Scientist: The target is methylated-DNA--[protein]-cysteine S-methyltransferase from Gammaproteobacteria: MEYEVRHVHLPENLGLLRVGFDEEGRIRQAIFATLPEGLALSFDDFMALPVVLGGTEFQQALWHGVQSVPAGEVRSYQWLARQVGRPRACRAVANALAANPVAVRVPCHRIIRSDGGLGGYAWGEKRKAGLLAWEKAEWDK

The starting nanobody, numbered sequentially, is: QVQLQESGGGLVQAGGSLRLSCAASGSTGRIYRMGWYRQAPGKQREFVAISADGGTFYAGSVKGRFTISRDNAKNTVYLQMNSLEPEDTAVYYCNVQVGTKQYWGQGTQVTVSA

Colleague: All structures and outcomes here come from comparing computed predictions, not from measurements.

Scientist: What does I31->F + Y32->H do in the binder's CDR1?

Colleague: It ranks lower than the start. Neither design has a reliable pose, so contacts can't say why.

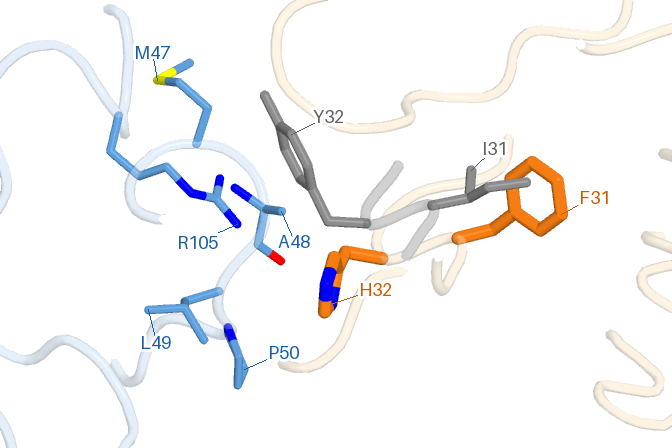
I31->F + Y32->H near target M47, A48 and R105, with old side chains gray, new ones orange and target residues blue. In every panel, a dashed line is a polar contact in that particular model; the text goes by what most predictions agree on, which may be fewer bonds.

Scientist: And R33->E in CDR1 + G54->D in CDR2?

Colleague: Predicted affinity falls. The loops become more negative, but their placement stays uncertain.

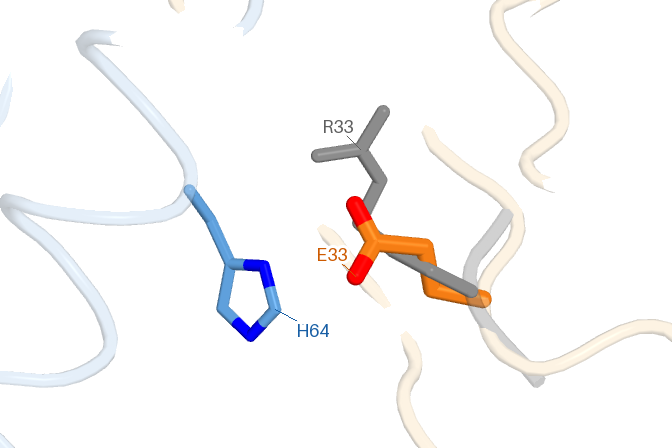
R33->E near target H64, with the old binder laid onto the new pose.

Scientist: What about R33->G + G99->F, the latter in CDR3?

Colleague: That is a poorer predicted binder. It trades a charge for an aromatic ring, again with no dependable pose to interpret.

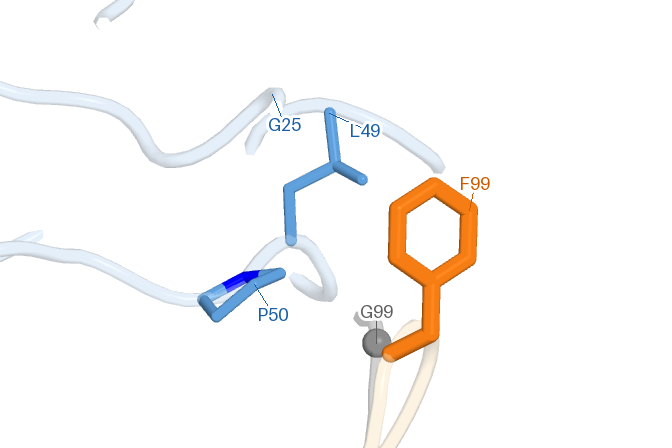
G99->F near target G25, L49 and P50, with the old binder laid onto the new pose.

Scientist: G54->Y + T100->V, in CDR2 and CDR3?

Colleague: This ranks lower, and the docking remains unresolved. The start is still the parent.

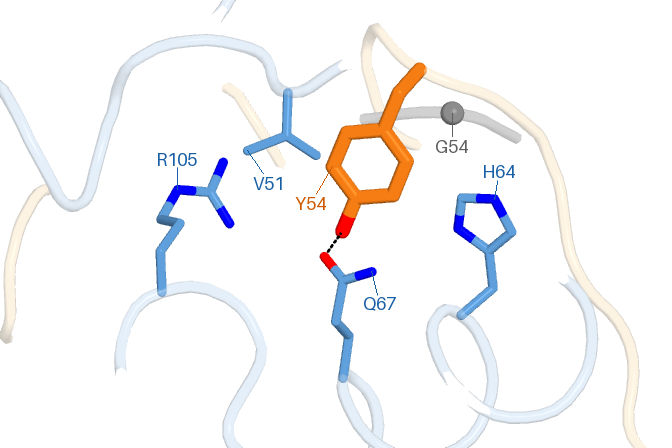
G54->Y near target V51, H64, Q67 and R105.

Scientist: How does Y58->S fare in CDR2?

Colleague: Predicted affinity rises, making this the parent. A credible pose emerges, though the serine makes no consistent target contact. Removing the bulky ring may help indirectly.

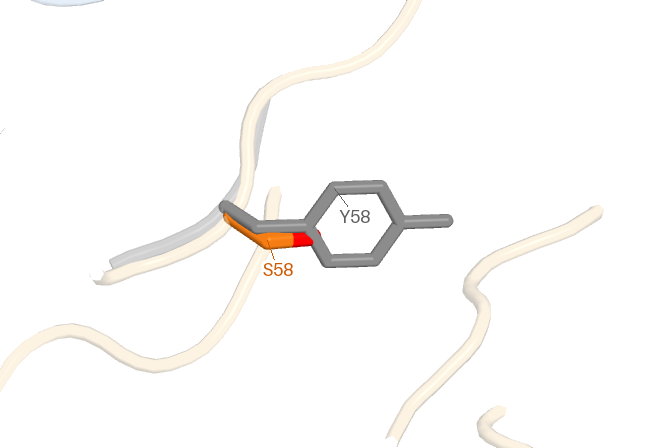
Y58->S, with no target residue close enough to draw.

Scientist: And I31->F + Y32->H on that parent?

Colleague: Now the pair ranks higher and is kept. Y32 lay against target M47 and R105, whereas H32 hydrogen-bonds to M47's backbone. Binder R30 gains a bond to the target's L49 backbone, while position 31 has no stable contact either way. The pair's effect evidently depends on its background.

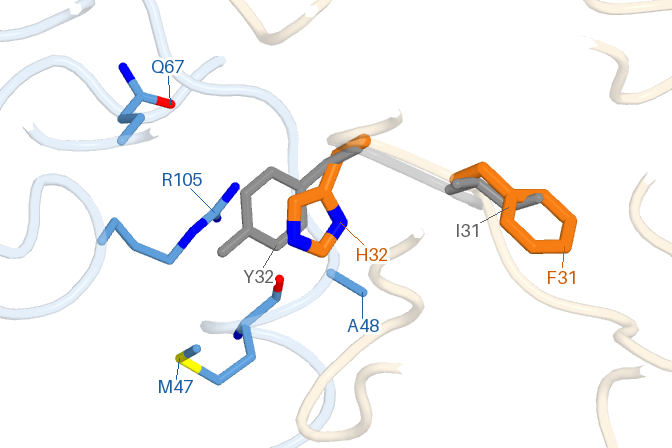
I31->F + Y32->H near target M47, A48, Q67 and R105.

Scientist: What happens with A52->N in CDR2 + T100->L?

Colleague: Predicted affinity falls sharply. In the parent, A52 grazes target Q67 and T100 rests on F43 and M47. The variant has no reliable pose, and I can't separate the two substitutions.

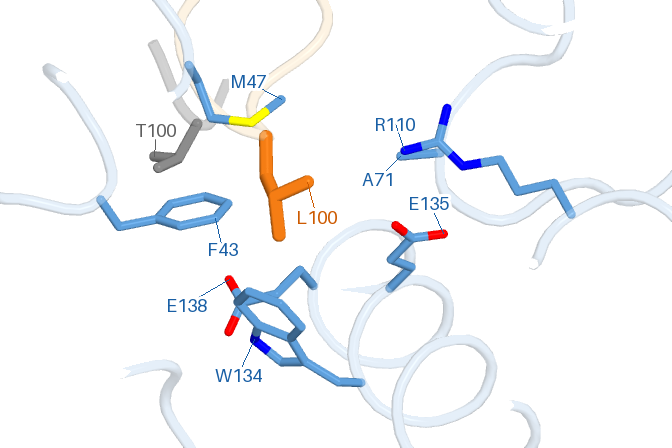
T100->L near target F43, M47, W134 and E138.

Scientist: R30->T in CDR1 + S58->Q?

Colleague: It is a much poorer predicted binder, with uncertain docking. S58 only brushed target Q83, but R30 bonded to the A48 and L49 backbone and lay against P50. Threonine may be too short to replace it.

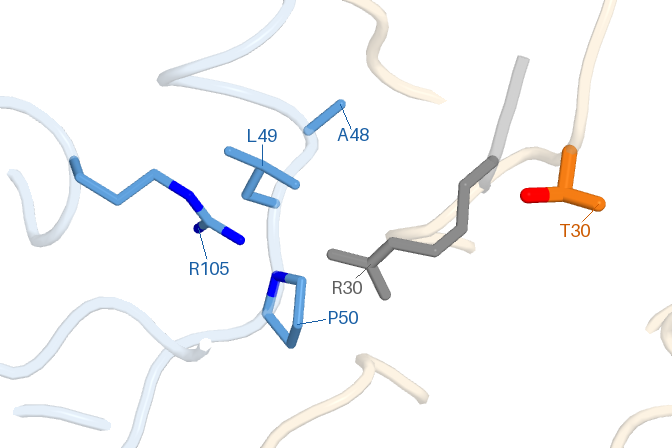
R30->T near target A48, L49, P50 and R105.

Scientist: How about R30->L + I50->Y in CDR2?

Colleague: That ranks far lower. L30 loses the arginine's contacts, and Y50 sits on target Q67 and S68 as isoleucine did. The pose moves, and binder G54 loses its backbone bond to target H64. Lost hydrogen bonds or added bulk could be responsible.

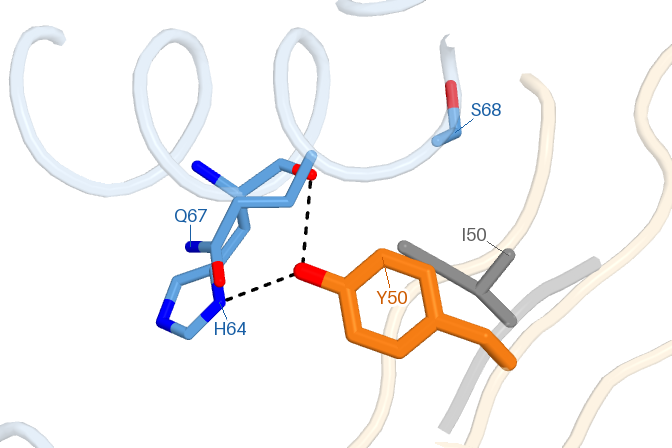
I50->Y near target H64, Q67 and S68.

Scientist: And A59->Y in CDR2, with G99->L + T100->I?

Colleague: Predicted affinity falls steeply, and no trustworthy pose remains. A59 skimmed target Q83, G99 skimmed M47 and A48, and T100 rested on F43 and M47. Larger side chains might crowd these spots.

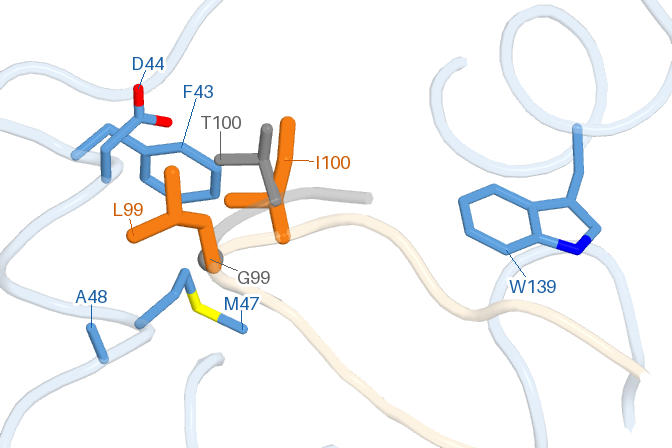
G99->L + T100->I near target F43, D44, M47 and A48.

Scientist: What does R33->V + G54->P + T100->L give?

Colleague: A better predicted binder, which becomes the parent. L100 leaves target M47, keeps F43 and reaches A71, W134, E135 and E138, a largely helical patch whose aromatic rings should suit leucine. V33 gives up arginine's bond to the target's Q67 backbone, but removes a positive charge near R110. P54 keeps the backbone bond to H64 and may stiffen CDR2. Binder R30 and D53 lose backbone bonds to target L49 and V51, though R30 also escapes the like charge of R105. No single substitution can take the credit.

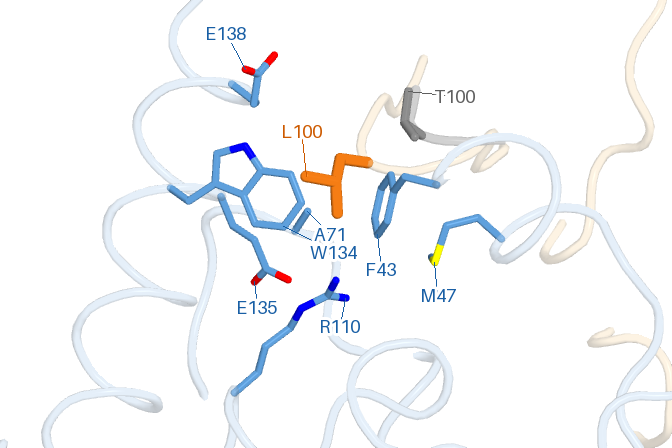
T100->L near target F43, A71, W134, E135 and E138.

Scientist: Then A52->N + Q102->S in CDR3?

Colleague: Predicted affinity rises, and both carry forward. Alanine merely leaned on target Q67, while asparagine's amide hydrogen-bonds to Q67 and to H64, including its backbone. That plausibly outweighs the cost at 102, where glutamine touched target P70 and W139 and bonded to A71's backbone, but serine only grazes P70. So N52 and L100, which ranked far lower together earlier, fit this background.

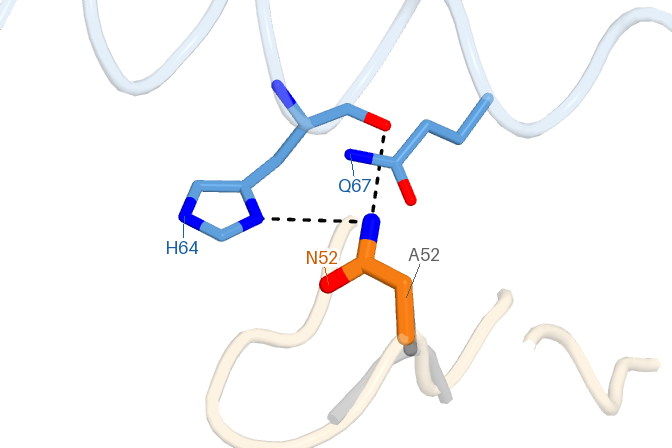
A52->N near target H64 and Q67.

Scientist: What of G29->V in CDR1 + L100->I?

Colleague: It ranks higher and takes over as parent. Position 29 has no lasting target contact before or after, and I100 keeps leucine's patch except A71. Binder F31 now settles on target L49 and P50 and makes a backbone bond to R105, although H32 leaves M47 and N52 loses its bond to H64's backbone. Valine may help by shaping CDR1, but that is an inference.

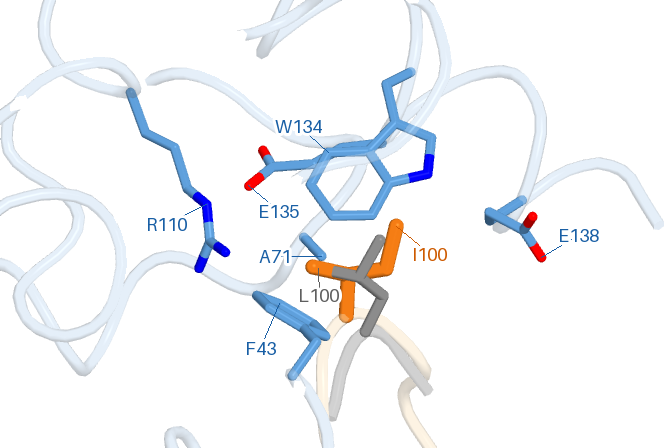
L100->I near target F43, W134, E135 and E138.

Scientist: I50->T + G55->N, both in CDR2?

Colleague: This is a poorer predicted binder, so the parent stays. T50 hydrogen-bonds to target S68 but loses isoleucine's contact with Q67. N55 presses on H64, which glycine only brushed. Meanwhile binder F31 loses its hold on L49, P50 and R105, which may cost more than the new bond returns.

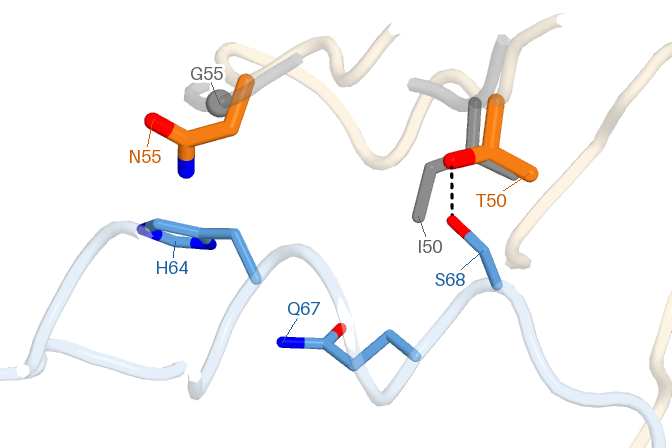
I50->T + G55->N near target H64, Q67 and S68.

Scientist: And G99->A + S102->D?

Colleague: Predicted affinity falls a long way, and the docking becomes uncertain. G99 lightly touched target F43 and M47, and S102 did likewise with P70 and A71. CDR3 may need glycine's flexibility, or aspartate may be unwelcome beside those nonpolar residues.

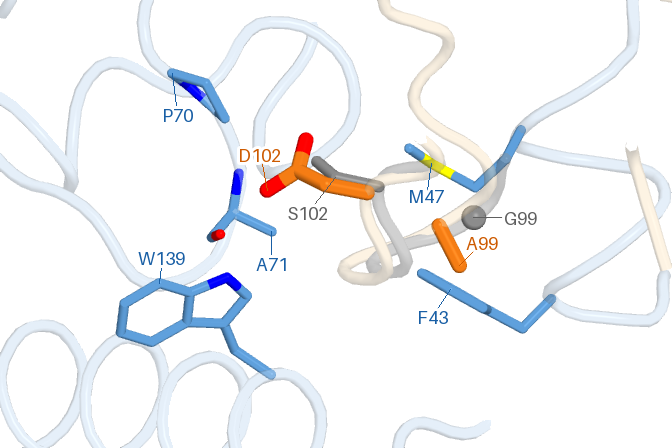
G99->A + S102->D near target F43, M47, P70 and A71, with the variant laid onto the parent's pose.

Scientist: What does S58->V do?

Colleague: The ranking is essentially unchanged, and the parent keeps serine. Both side chains scarcely reach target Q83, so polarity seems to matter little here.

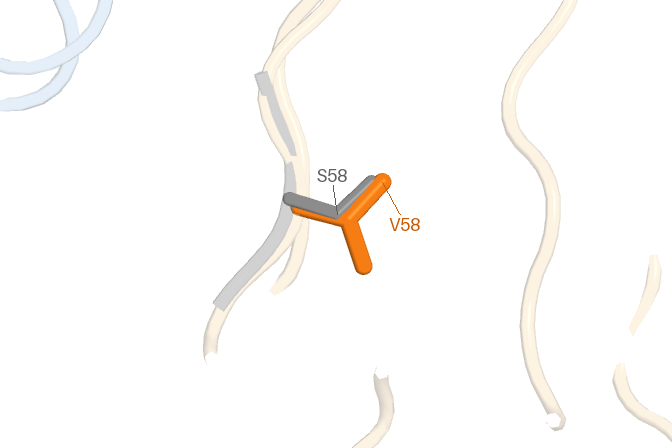
S58->V, with no target residue close enough to draw.

Scientist: And F31->I + H32->Y + I100->S?

Colleague: It ranks lower. I31 loses phenylalanine's contacts, and Y32 lies on target R105 where histidine lay on A48. S100 keeps F43 and W134 but not E135 or E138. Binder V33, F57 and Q97 also lose their packing on target Q67, H64 and P70, respectively. Smaller side chains at 31 and 100 may loosen the whole interface.

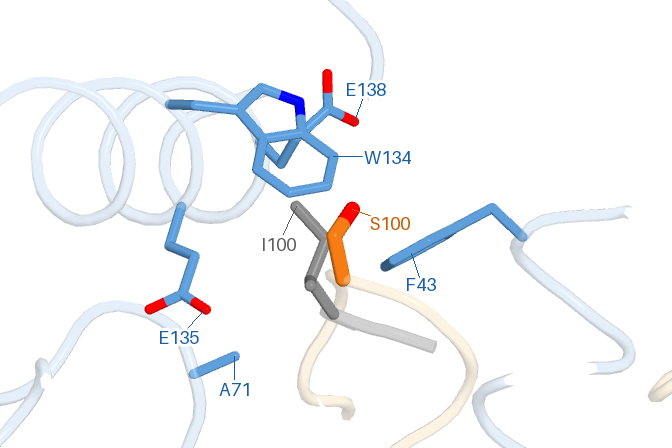
I100->S near target F43, W134, E135 and E138.

Scientist: Which design is best overall?

Colleague: The parent from the G29->V + L100->I round, which ranks far higher than the start and has a confidently predicted interface: QVQLQESGGGLVQAGGSLRLSCAASGSTVRFHVMGWYRQAPGKQREFVAISNDPGTFSAGSVKGRFTISRDNAKNTVYLQMNSLEPEDTAVYYCNVQVGIKSYWGQGTQVTVSA

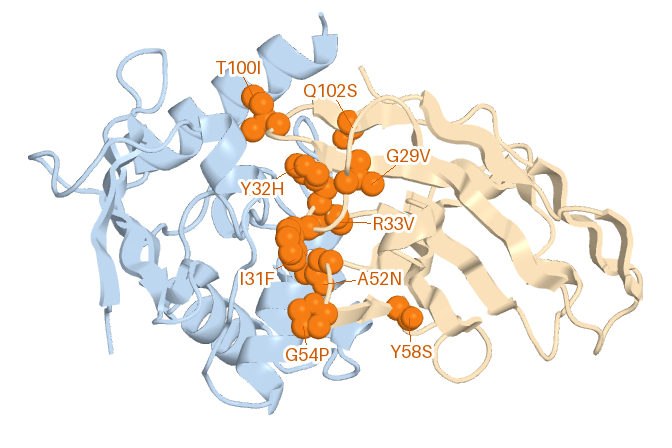
The final complex, with the target pale blue, the binder pale orange and side chains that differ from the start as orange spheres.

Scientist: So what does this target want from a binder?

Colleague: The predictions favor a branched hydrophobic residue at binder 100, against target F43, W134, E135 and E138. In CDR1, they favor aromatic F31 on L49 and P50, with H32 on A48. Around the target's H64 to S68 helix, they favor N52's hydrogen-bonding amide, with nonpolar V33 and I50 packing alongside.

Unchanged binder residues carry the rest. F57's ring covers target H64, G65, Q83 and V84, framework F47 lies on S68 and W79, and framework Y37 bonds to S68's backbone and joins Q97 against P70.

The predictions favor serine over tyrosine at binder 58, with valine about as good as serine. They argue against replacing R30, I50 or G99, although those were only changed alongside other residues. That caveat matters, since several substitutions in the best design first appeared in lower-ranking rounds.